Mutating a minibinder against a DUF2271 domain protein

The binder covered a largely helical patch on a DUF2271 domain-containing protein from Thermaceae. This surface mixed charged side chains, especially arginines, with aromatic residues and leucines, and was bordered by loops and strands.

Target sequence: MLKRYYSRRSFFRRVLGGALALGLSRAQAGKPWPQGFVLEVAFAYEGGGFRYRAPYVAAYVEDEKGNLVRTLALFLMPGKGERWWDALRRYYLLGDVAAMRALSGPTRPPGRYAVAWDGKDERGRTVTQGVYYVCVEYAREHGPYELFREKVELSDKPFQKAYTLKGELKEVVLDYRKKA

Starting binder, 94 residues: SFARRQLRFVRESAEDLRRIGGSLEEIRRFVQLSAYHARRLAARDDPEAARRLLAAVRASLDDLYEESRREGPPRFPEPEAQALLDELERRLSE

Backbone model:
């Protein structure tokens, strides 16, 4: 019980961080996500062979500062597989283990998958237009690690971008437009 | 091995932060997760691996700080870097 020093500096840093966040929020207020727009994130991976284990995958959005805004997909193996969840090292760094368990579905076989973002953050609040990073993170037990992370401008102008990748993660397609 | 996996996590996460750029919050989480892994190594009767992991974390933070200074105003000042190292030492003593 000799080293119960929670640093007094942590208190000061928390206070300063709060003031800066408020200032930044006001200065960065902008146009809301355009009504009816959806960002679709499609990704495809291949694999197989003897003793193949499907990958852990996270699809998610970061703000311009690299903070987690929204988890779109989370393919994890629960139970004993939880000791491998830090293989998604960026998402594990940004996220919260309790949220990972609540948000996860099972791992998926090789194939093509798509998820959609309606422009709401983890708390259900509509985000502003601006710069974001779209991420697809891929890790296979005893296999490769791959991170797709691309900066996008999310405005009232639609776009589609397709990326051909070199690893087991073969393709990511971003499709941003107004849906009916 | 377990020790090799933990050292790889530290090295690769630090490289990601250097390449991508890391916010102060991301660097804090890197320190916290690395301290968690070092404590797991110590709990498994491998204090030498825990010490190697701590040394790798400190080296990584030094590199991140030095690169921050070269590219313009530092993303975190020296007091912030010292606070992160102090937190790592605190976590390893728990």

All structures and binding outcomes here were computed predictions, and none was measured experimentally. Each mutant was compared with the template, the best design up to that point, and mutations always refer to the binder.

At the start, the binder's first helix laid R5 against target W84, F9 against target D86 and R89, and I20 against target R90 and R149. Binder E12 and D16 formed salt bridges with target R89. From the second helix, E26 paired with target R90, and L33 rested on target Y92 and L93.

The first mutant combined L24P and R28S in helix 2, and predicted affinity rose. Neither position touched the target consistently before or after, although binder Q6 gained a hydrogen bond to target D86. Proline can suit the start of a helix, so the benefit may have been structural. Both mutations entered the template.

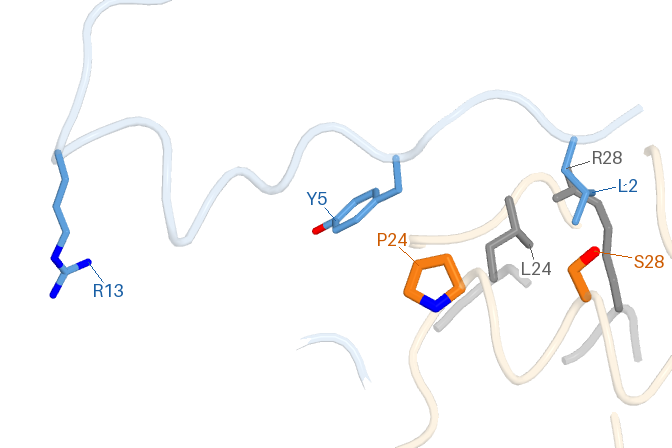
L24P and R28S with target L2, Y5 and R13, showing old side chains in gray, new ones in orange and target residues in blue. These views use one predicted model apiece and draw its polar contacts as dashes; only those that persist from model to model count as bonds in the text.

With F9Y and E12R in helix 1, predicted binding was greatly reduced, and no reliable complex emerged. F9 had lain against target D86, R89 and Y92, while E12 had paired with target R89. An arginine facing that arginine was plausibly repelled, though the added tyrosine hydroxyl could also have interfered.

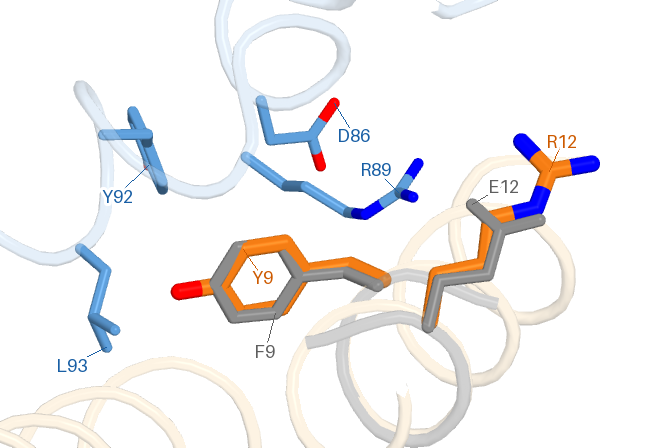
F9Y and E12R with target D86, R89, Y92 and L93.

S13V and A42L together raised predicted affinity sharply. In helix 1, serine had only grazed target R89, whereas valine packed against both R89 and L93, probably burying more nonpolar surface. Position 42 in helix 2 stayed off the interface. The binder also shifted, bringing its Y65 and F76 onto target Y5 and losing the Q6 hydrogen bond. Both mutations were kept.

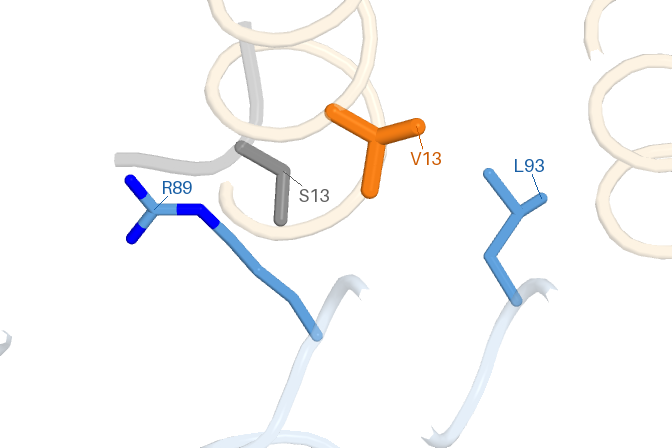
S13V with target R89 and L93.

Predicted affinity fell steeply for V13S with R58F, and the binder's placement became uncertain. Serine removed the valine's nonpolar bulk beside target R89 and L93. In helix 3, R58 had hydrogen-bonded to target Y5, which a phenylalanine side chain cannot do. Either loss could have mattered.

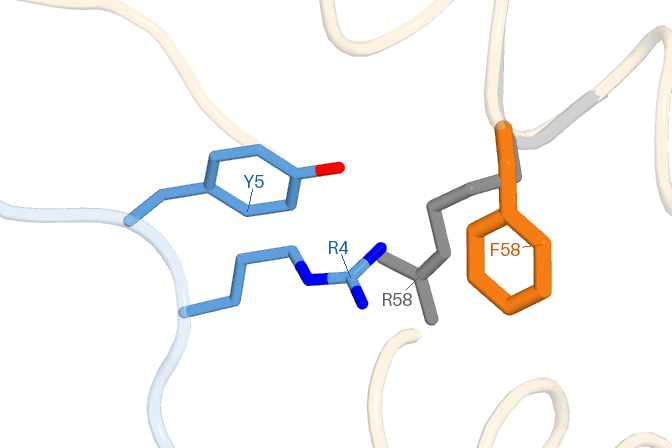
R58F with target R4 and Y5.

The mutant carrying F9W and L61W had reduced predicted binding. Tryptophan retained the contacts of F9 and also reached target L93, while position 61 in helix 3 lost its light touch on target Y5. The binder moved, and its Y65 and F76 left that tyrosine, perhaps outweighing the gains, which included new hydrogen bonds to target D86 and Y92.

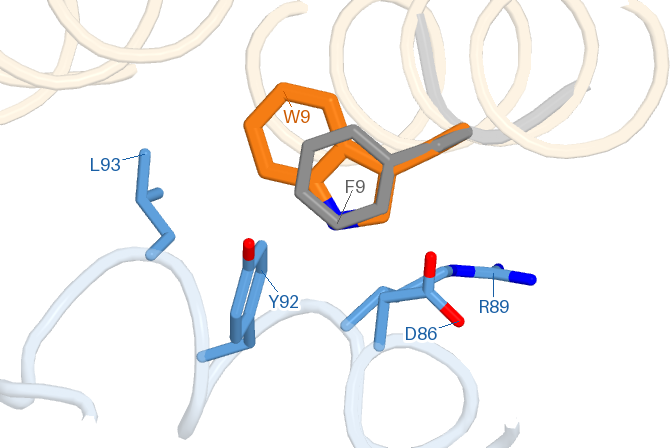
F9W with target D86, R89, Y92 and L93.

Pairing I20T with R58Q lowered predicted affinity markedly. The smaller, more polar threonine lost the packing of I20 against target R90 and R149, whose long side chains offer nonpolar surface. In a shifted complex, Q58 contacted target L2 and K3 instead of R4 and Y5. These new contacts apparently did not compensate.

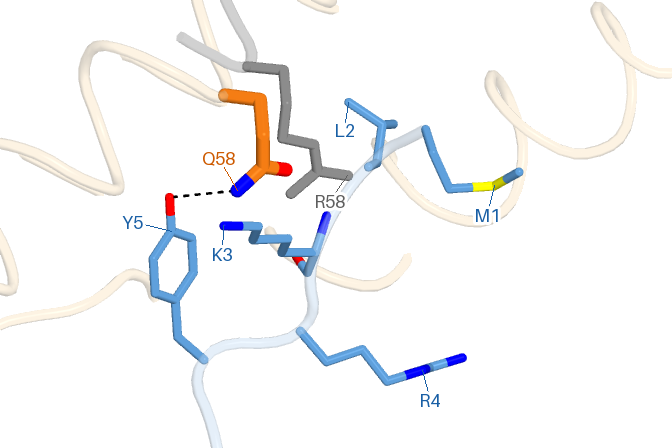
R58Q with target L2, K3, R4 and Y5.

E12T with E26W also caused a large fall in predicted affinity, leaving no dependable binding arrangement. The glutamates had formed salt bridges with target R89 and R90, respectively. Neither replacement carried a charge, and the bulky tryptophan may also have crowded its surroundings.

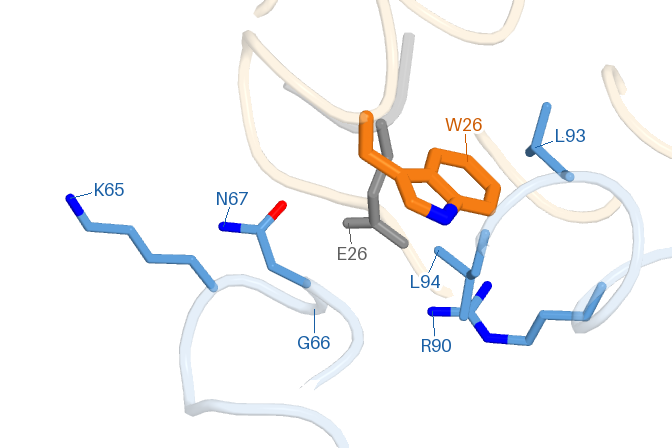
E26W with target K65, G66, R90 and L94.

When R29W and L33F were introduced into helix 2, predicted binding was much reduced, and the complex could not be modelled convincingly. R29 had lain along target L93 and L94, and L33 against target Y92 and L93. Although that patch was hydrophobic, rigid rings may have fitted it less well than flexible chains.

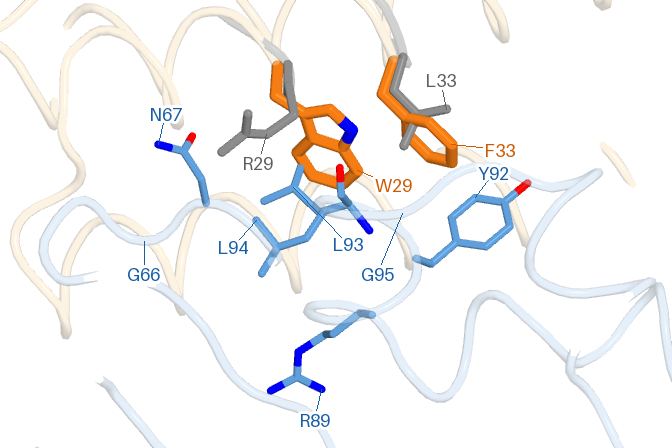
R29W and L33F with target Y92, L93 and L94.

E12L with L54V improved predicted binding. Leucine gave up the salt bridge to target R89 but still packed against it, presumably along its hydrocarbon stem, so a charge at position 12 appeared dispensable. Position 54 in helix 3 made no lasting target contact, while binder E25 gained a salt bridge to target K65. This mutant became the template.

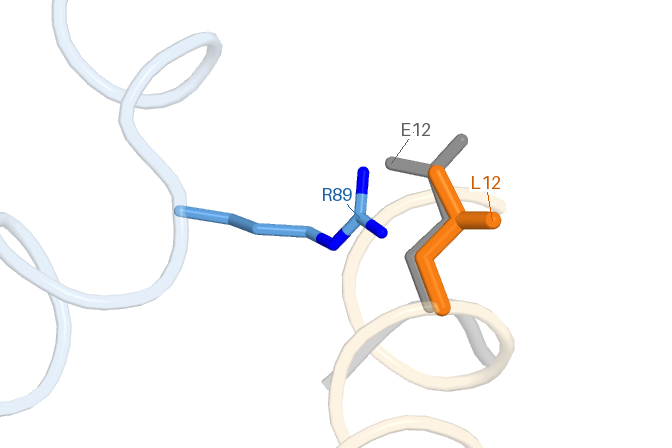
E12L with target R89.

For I20M with R29L, predicted affinity dropped sharply, and no trustworthy complex was found. Methionine replaced the branched side chain lying on target R90 and R149. R29 had both packed on target L93 and L94 and hydrogen-bonded to the L94 backbone, a bond leucine could not supply. The separate costs remained unknown.

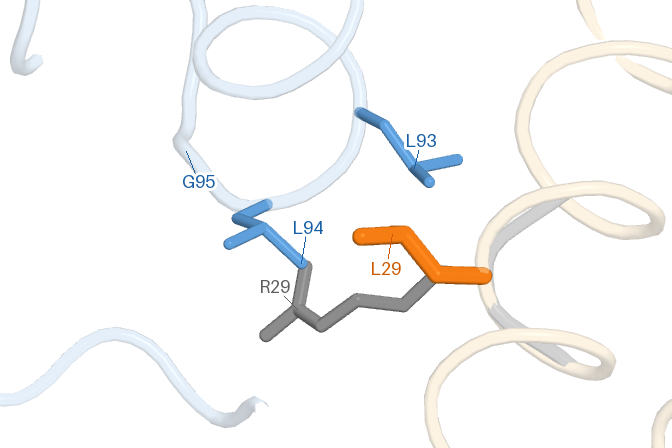
R29L with target L93, L94 and G95.

The reversions V13S and S28R greatly reduced predicted binding. Serine lost target L93 and only brushed R89, while position 28 remained out of steady contact. The binder shifted, breaking the links from its E25 to target K65 and its R58 to target Y5. This supported a role for V13, without separating it from position 28.

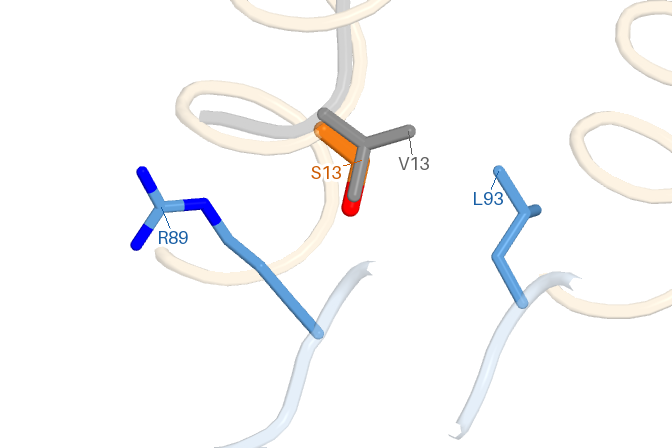
V13S with target R89 and L93.

E25L and E26K, neighbors in helix 2, brought a steep decline in predicted affinity and left the binding mode unresolved. The glutamates had paired with target K65 and R90, respectively. Although E26 had sat near the like-charged target E62, a lysine there would face R90, and this basic surface probably favored acids overall.

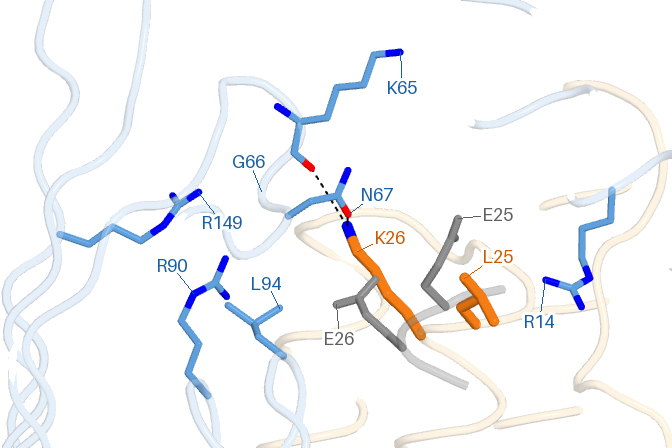
E25L and E26K with target K65, G66 and R90.

L17H alone lowered predicted affinity severely, with no credible complex. This helix 1 leucine had made only marginal contact with target R90, so its contacts did not explain the effect. A polar ring may have disturbed packing within the binder.

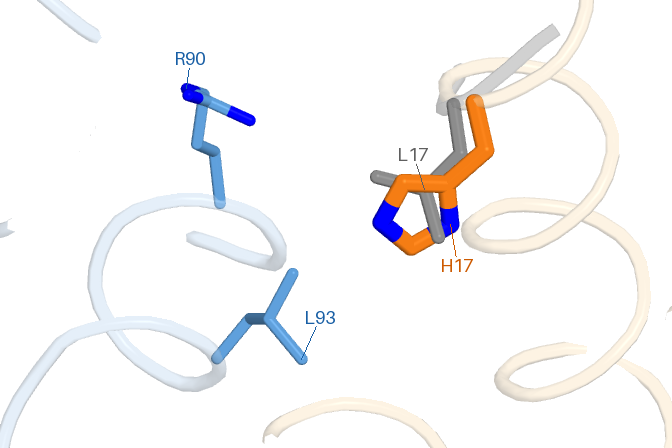
L17H with target R90 and L93.

Predicted binding was far weaker with V13W and P77K, and the binder had no well-defined placement. Tryptophan may have been too large for the space valine filled beside target R89 and L93. Lysine, meanwhile, replaced a rigid loop proline that had rested on target Y5.

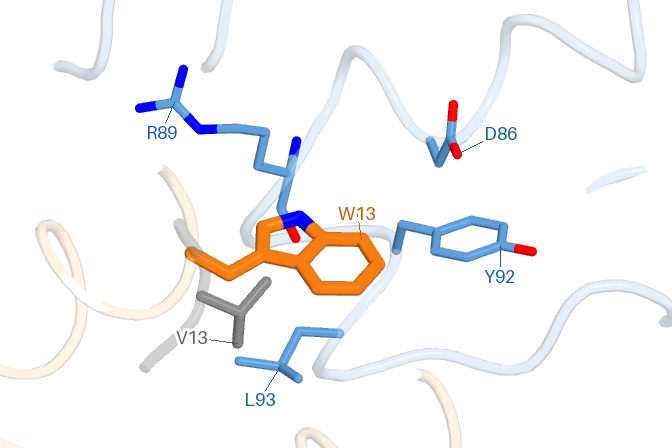
V13W with target D86, R89, Y92 and L93.

R5Y left predicted binding essentially unchanged. In helix 1, arginine had hydrogen-bonded to the backbone of target R83, formed a salt bridge with D86 and packed on W84. Tyrosine kept only the W84 contact, suggesting that aromatic packing could substitute or that the polar bonds added little. The template retained R5.

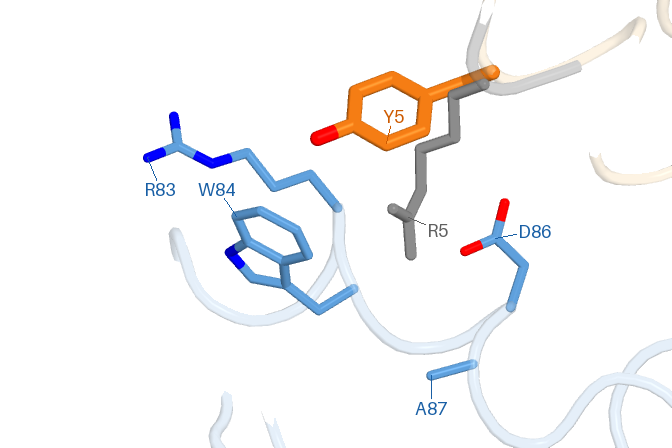
R5Y with target R83, W84 and D86.

With A56I in helix 3, predicted affinity rose. Neither residue made steady contact with the target, so the interface offered no explanation, though isoleucine may have improved the binder's own packing. The mutation was carried forward.

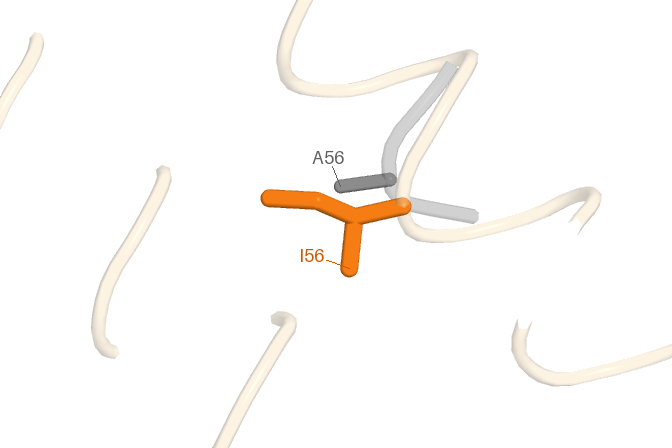
A56I, with no target residue close enough to be drawn.

S23W combined with E25D reduced predicted binding substantially. In the binder loop, tryptophan still touched target K65 but lost the serine's hydrogen bond to its backbone. The shorter aspartate lost the K65 salt bridge and only skimmed target N67, suggesting that reach mattered as well as charge. The binder shifted, and its R58 and D62 exchanged hydrogen bonds to target Y5 for bonds to Y6.

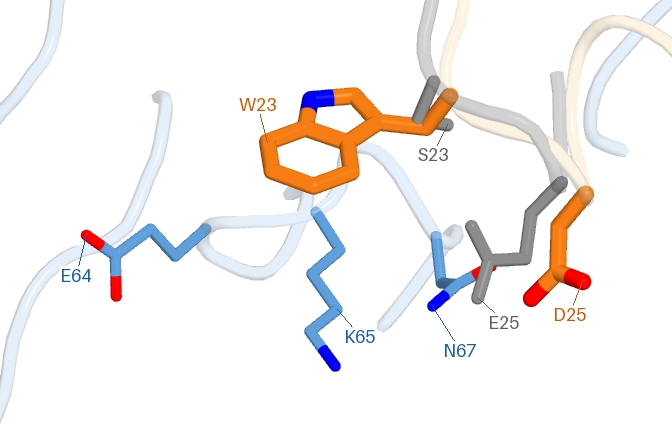
S23W and E25D with target E64, K65 and N67.

The best design overall carried E12L, S13V, L24P, R28S, A42L, L54V and A56I. Its interface was modelled with confidence, and its predicted binding was far better than that of the starting binder.

Final binder: SFARRQLRFVRLVAEDLRRIGGSPEEISRFVQLSAYHARRLLARDDPEAARRLVAIVRASLDDLYEESRREGPPRFPEPEAQALLDELERRLSE

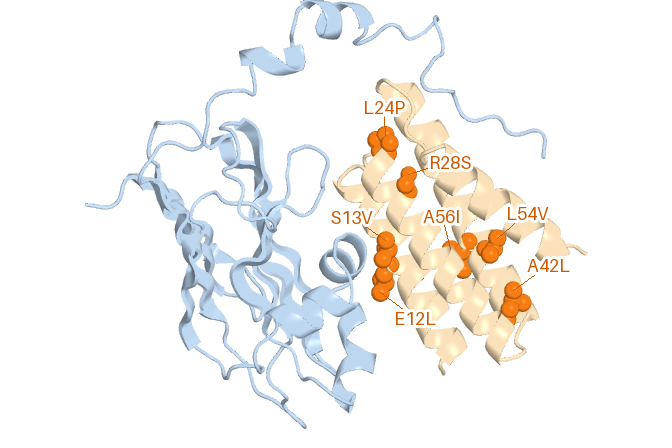
The final complex, with the target in pale blue, the binder in pale orange and side chains that differ from the start as orange spheres.

The predictions favored nonpolar packing around target R89, Y92 and L93, supplied by binder F9, L12, a compact V13 and L33, with I20 against target R90 and R149. They favored acids at binder positions 16, 25 and 26, facing target R89, K65 and R90, along with S23 beside target K65 and a long, flexible R29 over target L93 and L94. Target Y5 was held by hydrogen bonds from binder R58 and D62 and packing from Y65, F76, P77 and Q82. Binder position 5 accepted arginine or tyrosine against target W84.

The predictions disfavored histidine at binder position 17, as well as mutants with positive charge at 12 or 26, serine at 13, or larger rings at 9, 13, 23, 26, 29 or 33. Most of these preferences came from paired mutations and so remained inferences about the individual positions.